# Fitting a Minibinder to a PadR Family Regulator

A tyrosine on a helix, flanked by a proline and two glycines, marks the site on this target, a PadR family transcriptional regulator from Bacillota. The binder is a helical miniprotein of 84 residues. Every structure and outcome here comes from computation, not from measurement.

Target sequence: MSYSDSPMTEAMYYILLALMNPNHGYQLMALIDQVSKGRIKMGPGTLYGVLTRLQKDELIVIVNDDGRRKTYAITEDGKAALKTEYKRLKDMIKDGSLLEERQ

Starting binder: NKALIKILKAMVKEAKKDLKEVEGLEGYDEEREKEIEKKFKKVEKKFKKMEKEKESDEELEELIDEFEDLFFDLFDVIEAKRNQ

Here is the predicted structure of the unmutated complex.
């Protein structure tokens, strides 16, 4: 399934969030675990697969590739996509607030 | 470096899983897949040696970089097969 054919996945969301500051690929697994407070345990296969998709869609870029270690950074399009998804989630939570008060 | 060893162990496990997925999909490029399998065996052998010899964090990170390239190769082949 292509990420361009579906809503932003949870994996895409957390990878983009973690790349608000440039980082090496493998460091993202620990950072995502930390940011998600243990809810997201991303393995290398999923991580590098999603990174490939995000790069192809120009939501991230490789800012340092000297043939040994890649540094990834979010692009302006990636920031916009992340902010759009964040707003969508906020609206859904707001719409569902009835469930918290009247249950 | 214990965190790096844990990452490398996970990389070996998931690379094996992805290699099995490649073998199970049709329409593969035999030469490309042999090259990928050779890369995996080479990096796996390096990892086993490094586990025994307690290599520096920098050397472990370099091996992680080699696995990263392997995962990109695996993803590329899997995507090509699925899109045929």
């Amino acid at each position: 399934m292509s990420y361009s054919d579906s809503p932003m996945t949870e994996a895409m969301y957390y990878i983009l969030l973690a790349l608000m500051n440039p980082n090496h690929g493998y460091q993202l697994m620990a950072l995502i675990d930390q940011v998600s407070k243990g809810r997201i345990k991303m393995g290398p296969g999923t991580l590098y697969g999603v990174l490939t998709r995000l790069q192809k869609d120009e939501l991230i870029v490789i800012v340092n590739d000297d043939g040994r270690r890649k540094t990834y950074a979010i692009t302006e399009d990636g920031k916009a996509a992340l902010k759009t998804e964040y707003k969508r989630l906020k609206d859904m939570i707001k719409d569902g607030s009835l469930l918290e008060e009247r249950q | 470096n214990k965190a790096l060893i844990k990452i490398l162990k996970a990389m070996v496990k998931e690379a094996k899983k992805d290699l099995k997925e490649v073998e199970g999909l049709e329409g593969y490029d035999e030469e490309r897949e042999k090259e990928i399998e050779k890369k995996f065996k080479k990096v796996e052998k390096k990892f086993k040696k490094m586990e025994k010899e307690k290599e520096s964090d920098e050397e472990l990170e370099e091996l992680i970089d080699e696995f990263e390239d392997l995962f990109f190769d695996l993803f590329d082949v899997i995507e090509a097969k699925r899109n045929q």

Each candidate mutates the working design, meaning the best binder so far, and is compared with it.

## 1. Leu4Met and Met11Asn

Problem: In binder helix 1, Leu4 rests on target Tyr26, and Met11 on target Pro44 and Tyr48. Could you say whether Leu4Met with Met11Asn is favourable for binding?

Solution: No, it is predicted to be strongly unfavourable. No reliable bound arrangement emerges. A short, polar asparagine probably covers the two target rings poorly, though either mutation could contribute.

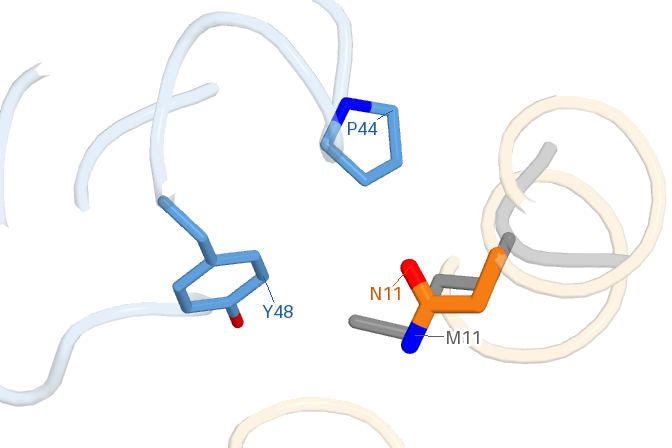
Met11Asn beside target Pro44 and Tyr48, with the old side chain gray, the new one orange and target residues blue. Throughout, dashed lines are the polar contacts of just the one model drawn; the discussion ignores those that don't recur across predictions.

## 2. Glu61Asp and Asp69Glu

Problem: In binder helix 3, Glu61 touches target Tyr26 and Arg69, forming a hydrogen bond and a salt bridge respectively, while Asp69 pairs with target Lys70. Is Glu61Asp with Asp69Glu worth pursuing?

Solution: No, it is predicted to bind worse. Those polar links survive, but Asp61 no longer lies against Tyr26, and binder Asp65 loses its bridge to Arg69. Side-chain length seems to matter even when charge is preserved.

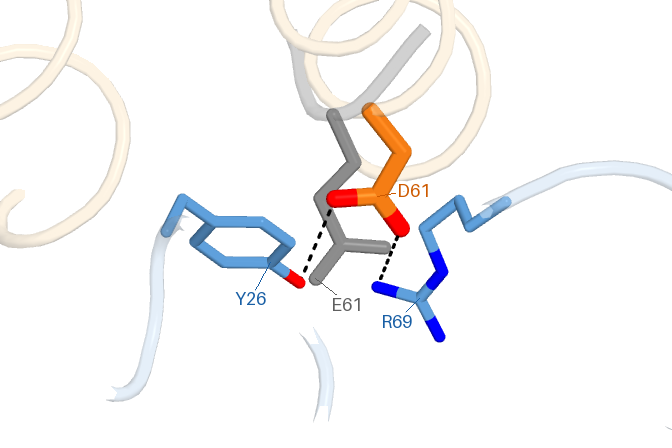
Glu61Asp with target Tyr26 and Arg69.

## 3. Glu62Asp and Phe71Trp

Problem: In binder helix 3, Glu62 pairs with target Arg68, and Phe71 covers target Pro44, Gly45 and Tyr48. Is Glu62Asp with Phe71Trp better, worse or a tie?

Solution: A predicted tie, so neither is kept. Asp62 switches to target Arg69, and Trp71 covers the same three residues. That patch apparently accepts a larger aromatic ring.

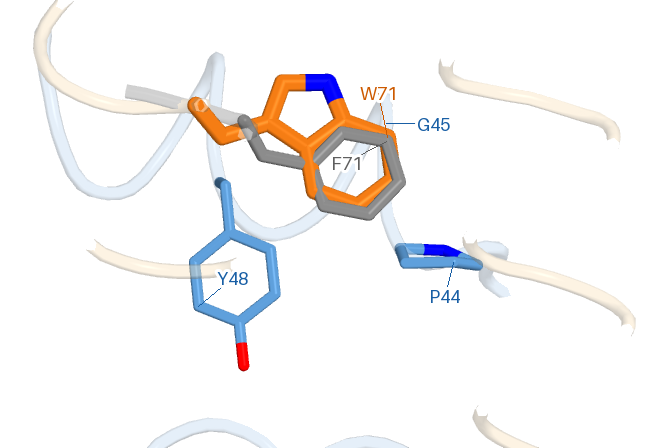
Phe71Trp with target Pro44, Gly45 and Tyr48.

## 4. Met11Ile and Glu14Leu

Problem: Met11 and Glu14 of binder helix 1 both meet target Pro44, and Met11 also reaches target Tyr48. Is Met11Ile with Glu14Leu a favourable change?

Solution: No, modelled binding is far worse, and the binder cannot be placed with confidence. Isoleucine branches near the backbone and may not fit where flexible methionine does, although the loss of polarity at position 14 could also matter.

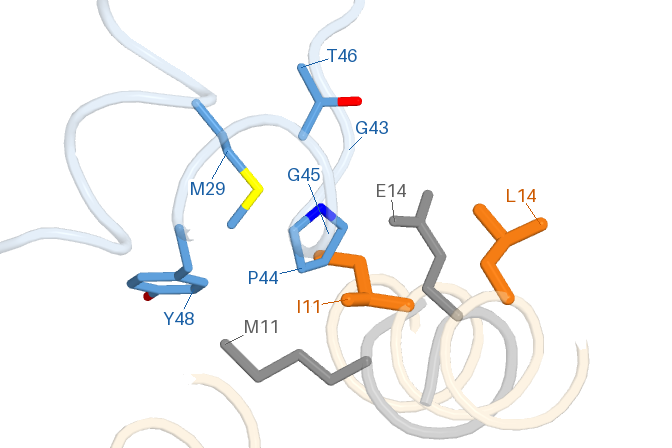
Met11Ile and Glu14Leu, overlaid on the working design's pose, near target Met29, Pro44, Gly45 and Tyr48.

## 5. Glu14Val and Glu68Arg

Problem: Binder Glu14 touches target Pro44, while Glu68, in helix 3, lies against target Tyr48 and hydrogen-bonds to target Tyr72. Is Glu14Val with Glu68Arg worth pursuing?

Solution: No, it is expected to bind far worse, with no dependable model of the complex. Arginine may be too long, and its positive charge unwelcome near target Lys70. Valine, a poor helix former, may add to the cost.

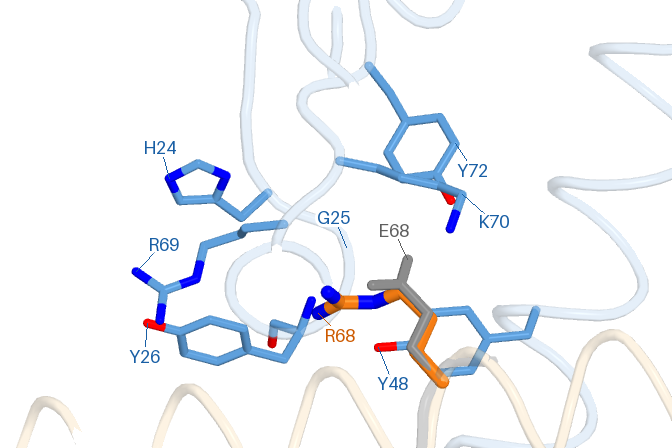
Glu68Arg, overlaid on the working design's pose, near target Tyr26, Tyr48, Lys70 and Tyr72.

## 6. Phe71Tyr and Phe72Ala

Problem: In binder helix 3, Phe71 covers target Pro44, Gly45 and Tyr48, and Phe72 meets target Tyr48, Thr52 and Lys70. Which tag fits Phe71Tyr with Phe72Ala: better, worse or tie?

Solution: Worse, by prediction. Tyr71 keeps the old contacts, but Ala72 only grazes Thr52. Binder Glu79 gains a salt bridge to target Lys56 as binder Asp65 loses one to target Arg69. The missing ring at 72 is the likelier cause.

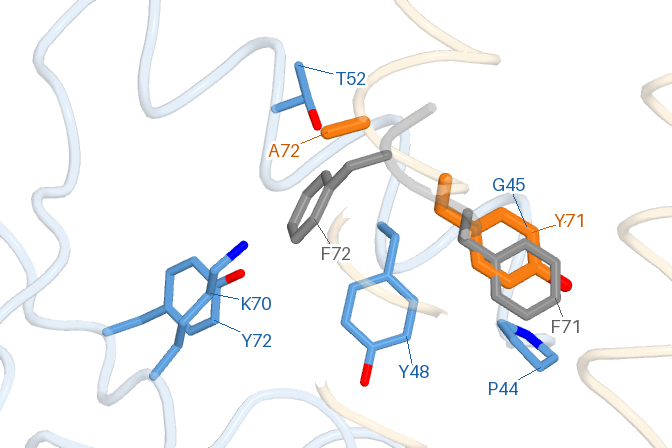
Phe71Tyr and Phe72Ala with target Pro44, Tyr48, Thr52 and Lys70.

## 7. Ile7Phe and Glu14Asn

Problem: In binder helix 1, Ile7 leans on target Tyr26 and Glu14 on target Pro44. Would Ile7Phe with Glu14Asn favour binding?

Solution: No, the prediction is unfavourable. Phe7 reaches target Tyr26, Met29, Pro44 and Tyr48, and Asn14 meets target Gly45, but binder Glu61 loses its hydrogen bond to Tyr26. The bulky ring may gain its contacts by unsettling others.

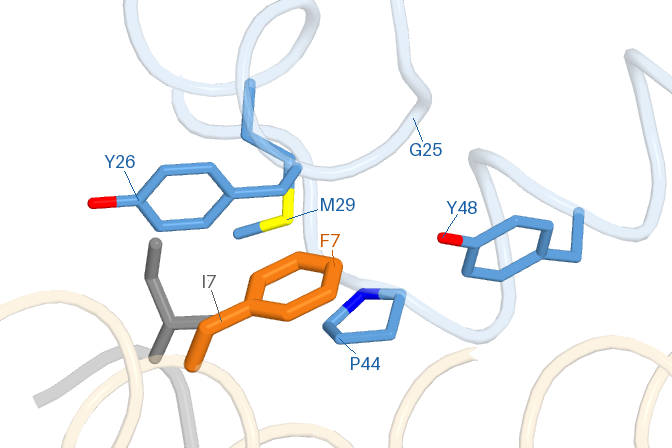
Ile7Phe with target Tyr26, Met29, Pro44 and Tyr48.

## 8. Asp18Ser

Problem: Asp18, in binder helix 1, only brushes target Gly45. Is Asp18Ser worth pursuing?

Solution: Yes, it is predicted to bind better, and it joins the working design. Ser18 makes no lasting target contact, so its own contacts do not explain the gain. Elsewhere, binder Glu14 meets target Gly45, binder Glu68 hydrogen-bonds to the backbone of target Tyr26, and binder Phe72 trades target Tyr48 for Leu51. Removing a charge at the rim may let the helices settle differently.

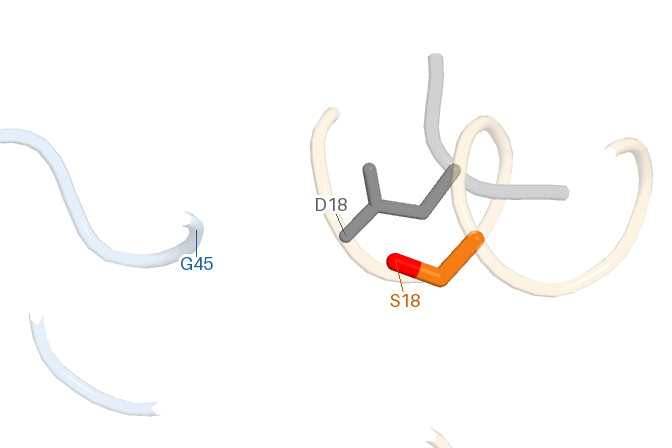
Asp18Ser with target Gly45.

## 9. Glu62Asp and Asn83Ala

Problem: Binder Glu62 pairs with target Arg68, while Asn83, at the end of helix 3, has no regular partner. Is Glu62Asp with Asn83Ala better, worse or a tie?

Solution: A computed tie, and the working design stands. Asp62 bridges to both target Arg68 and Arg69. The extra pairing may be worth little because water competes for charged groups.

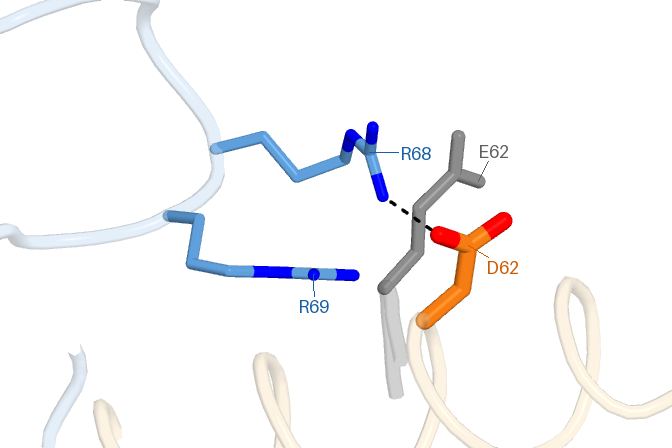
Glu62Asp with target Arg68 and Arg69.

## 10. Met11Arg

Problem: Binder Met11 sits against target Pro44 and Tyr48. May I ask whether Met11Arg is favourable?

Solution: No, predicted binding falls sharply, and no convincing placement remains. This lone mutation shows that position 11 is sensitive in its own right, probably because burying a charge against those rings is costly.

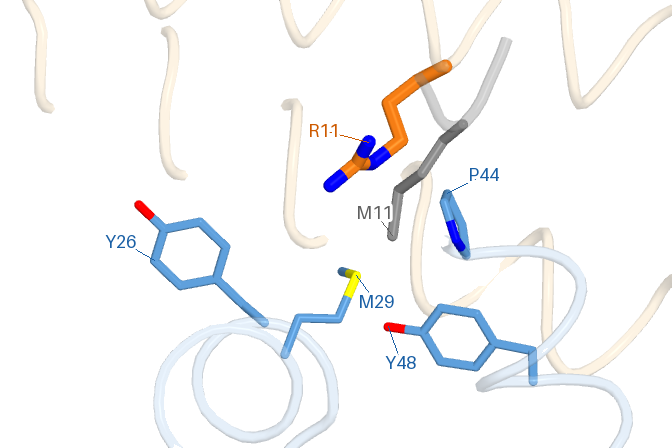
Met11Arg with target Tyr26, Met29, Pro44 and Tyr48.

## 11. Ile7Leu

Problem: In the working design, Ile7 touches target Tyr26 and Met29. Is Ile7Leu worth pursuing?

Solution: Not for binding, which is predicted to be about the same, so Ile7 stays. Leucine touches the same pair, suggesting that either medium-sized aliphatic side chain serves.

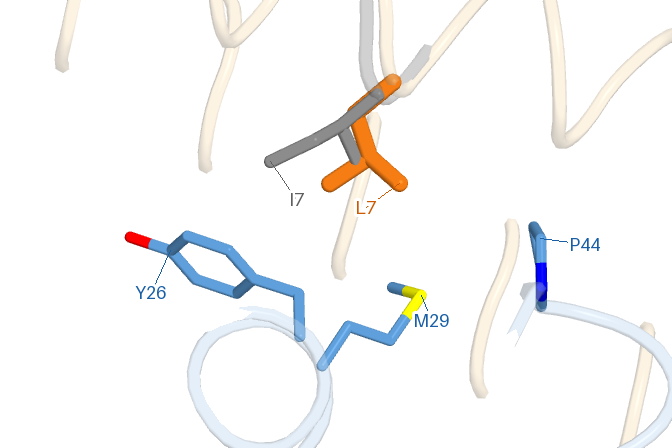
Ile7Leu with target Tyr26, Met29 and Pro44.

## 12. Glu62Leu and Phe75His

Problem: In binder helix 3, Glu62 pairs with target Arg68, and Phe75 spans target Gly45, Tyr48, Gly49 and Thr52. How would you tag Glu62Leu with Phe75His: better, worse or tie?

Solution: Worse, as modelled. Leu62 hardly reaches Arg68, His75 keeps only Gly49, and binder Asp65 shifts its bridge from target Arg69 to Lys70. Glycines leave a flat stretch of helix that a smaller, more polar ring probably covers less well, though the lost acid may count too.

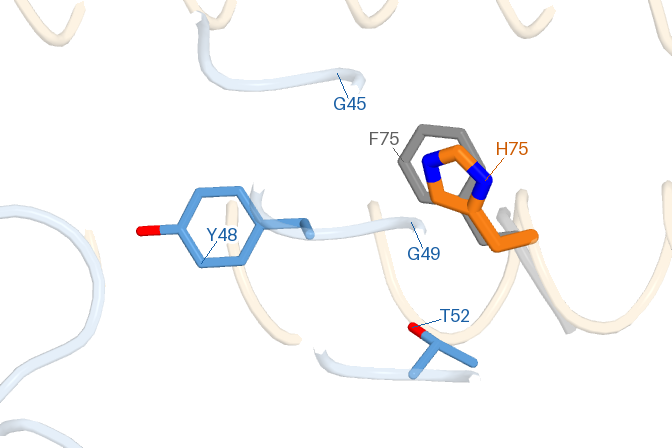
Phe75His with target Gly45, Tyr48, Gly49 and Thr52.

## 13. Phe72Leu and Phe75Pro

Problem: Binder Phe72 now contacts target Leu51, Thr52, Lys70 and Tyr72, while binder Phe75 covers the glycine stretch. Is Phe72Leu with Phe75Pro favourable?

Solution: No, it is computed to be unfavourable. Leu72 touches target Tyr48 and Lys70, and Pro75 merely skims target Gly49. Reduced coverage is a plausible cause, and proline may also distort helix 3.

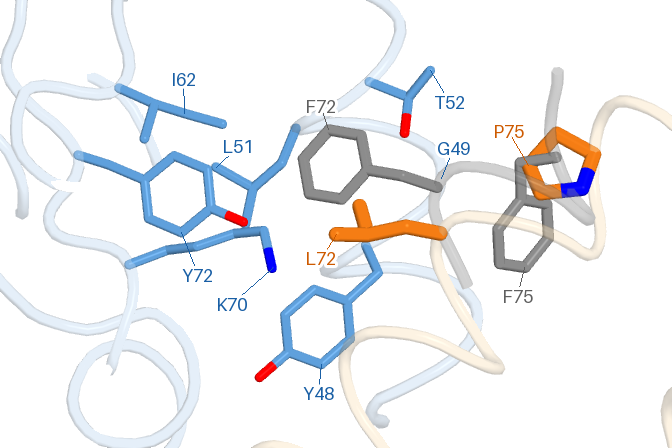
Phe72Leu and Phe75Pro with target Tyr48, Gly49, Leu51, Thr52, Lys70 and Tyr72.

## 14. Phe75Ser

Problem: Binder Phe75 lies across target Gly45, Tyr48, Gly49 and Thr52. Is Phe75Ser worth taking further?

Solution: No, it is predicted to bind worse. Serine retains only Thr52. Binder Phe71 picks up Gly45 and binder Phe72 picks up Tyr48, but they apparently cannot replace the missing ring.

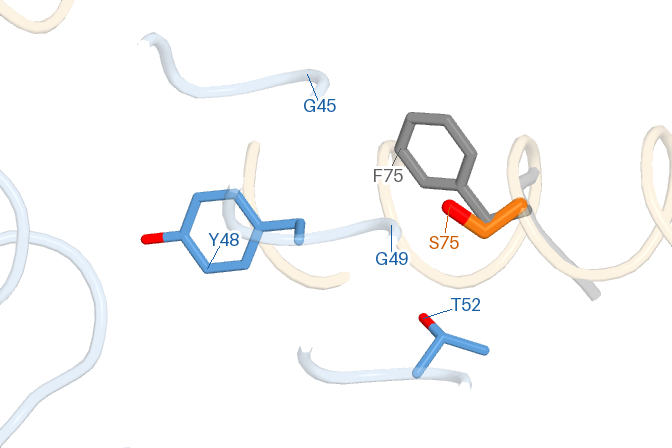
Phe75Ser with target Gly45, Tyr48, Gly49 and Thr52.

## 15. Glu68Asp and Glu79Lys

Problem: Binder Glu68 hydrogen-bonds to target Tyr48 and the backbone of target Tyr26. Farther along helix 3, Glu79 pairs with target Lys56. Is Glu68Asp with Glu79Lys better, worse or a tie?

Solution: Far worse, by prediction. Asp68 bonds to target Tyr48 and Tyr72 but not that backbone, and Lys79 has no stable partner. Shorter reach and repulsion from Lys56 are both plausible causes, and this candidate cannot separate them.

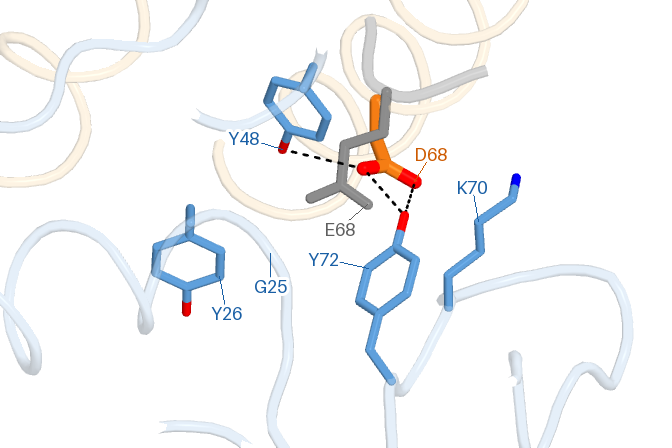
Glu68Asp with target Tyr26, Tyr48 and Tyr72.

## 16. Glu14Asp and Glu61Leu

Problem: Binder Glu14 touches target Gly45, while binder Glu61 hydrogen-bonds to target Tyr26 and pairs with target Arg69. Could you say whether Glu14Asp with Glu61Leu is favourable?

Solution: Yes, it is predicted to be favourable, and both mutations enter the working design. Asp14 adds a hydrogen bond to the Gly45 backbone. Leu61 gives up the polar links but stays against Tyr26 and Arg69, and binder Glu58 now bridges to that arginine. Binder Glu62 loses its salt bridge, and binder Glu68 its backbone bond. The gain may come from the short acid's new bond, leucine's nonpolar surface, or both.

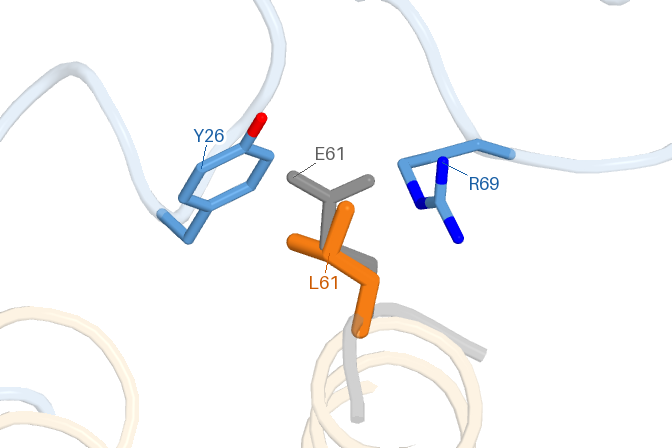
Glu61Leu with target Tyr26 and Arg69.

## 17. Met11Phe and Phe75Ser

Problem: Binder Met11 meets target Pro44 and Tyr48, and binder Phe75 spans target Gly45, Tyr48, Gly49 and Thr52. Is Met11Phe with Phe75Ser worth pursuing?

Solution: No, it is expected to bind far worse. Phe11 adds target Tyr26 and Met29, while Ser75 makes only glancing contacts. Phe75Ser alone is harmful in candidate 14, and the larger drop here hints that Phe11 crowds its site, although the working design differs.

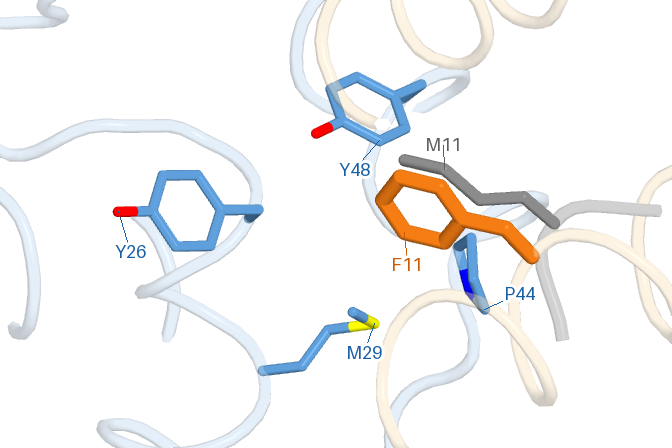
Met11Phe with target Tyr26, Met29, Pro44 and Tyr48.

## 18. Glu68Arg and Asp69Asn

Problem: Binder Glu68 hydrogen-bonds to target Tyr48, and binder Asp69 pairs with target Lys70. Is Glu68Arg with Asp69Asn better, worse or a tie?

Solution: Far worse in the prediction, which finds no trustworthy binding arrangement. Replacing two acids with a positive and a neutral residue probably spoils the match to the target's basic loop. This echoes candidate 5, though neither isolates Glu68Arg.

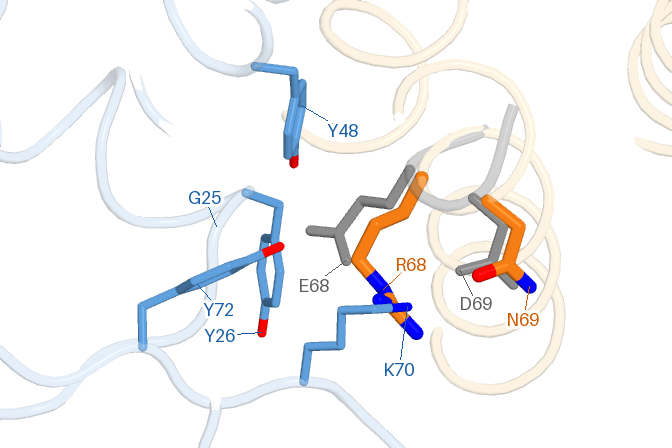
Glu68Arg and Asp69Asn, overlaid on the working design's pose, near target Tyr26, Tyr48, Lys70 and Tyr72.

## What does this target want?

The best design carries Glu14Asp, Asp18Ser and Glu61Leu. It is predicted to bind far better than the start, with a confidently modelled interface.

Final binder: NKALIKILKAMVKDAKKSLKEVEGLEGYDEEREKEIEKKFKKVEKKFKKMEKEKESDEELLELIDEFEDLFFDLFDVIEAKRNQ

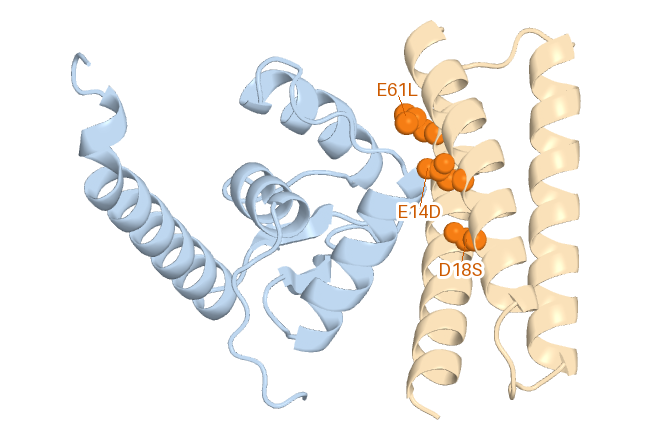
The final complex, with the target pale blue, the binder pale orange and the side chains that differ from the start as orange spheres.

The predictions favour nonpolar cover around target Pro44, Tyr48 and the neighbouring glycines, supplied by a flexible methionine at binder position 11 and aromatic rings at 71, 72 and 75. Aliphatic side chains at binder positions 4, 7, 61 and 64 surround target Tyr26.

Around this core, they favour well-placed acids. Binder Asp14 hydrogen-bonds to the target's Gly45 backbone, and binder Glu68 to target Tyr48. Binder Glu58 and Asp65 pair with target Arg69, binder Asp69 with target Lys70, and binder Glu79 with target Arg53 and Lys56. At binder position 18, serine is preferred to aspartate.

The predictions argue most directly against arginine at binder position 11 and serine at 75. Paired mutations also caution against other replacements of Met11, shrinking Phe72, and reversing the charge at 68 or 79. Extra contacts alone, such as those of phenylalanine at 7 or 11, do not ensure better predicted binding.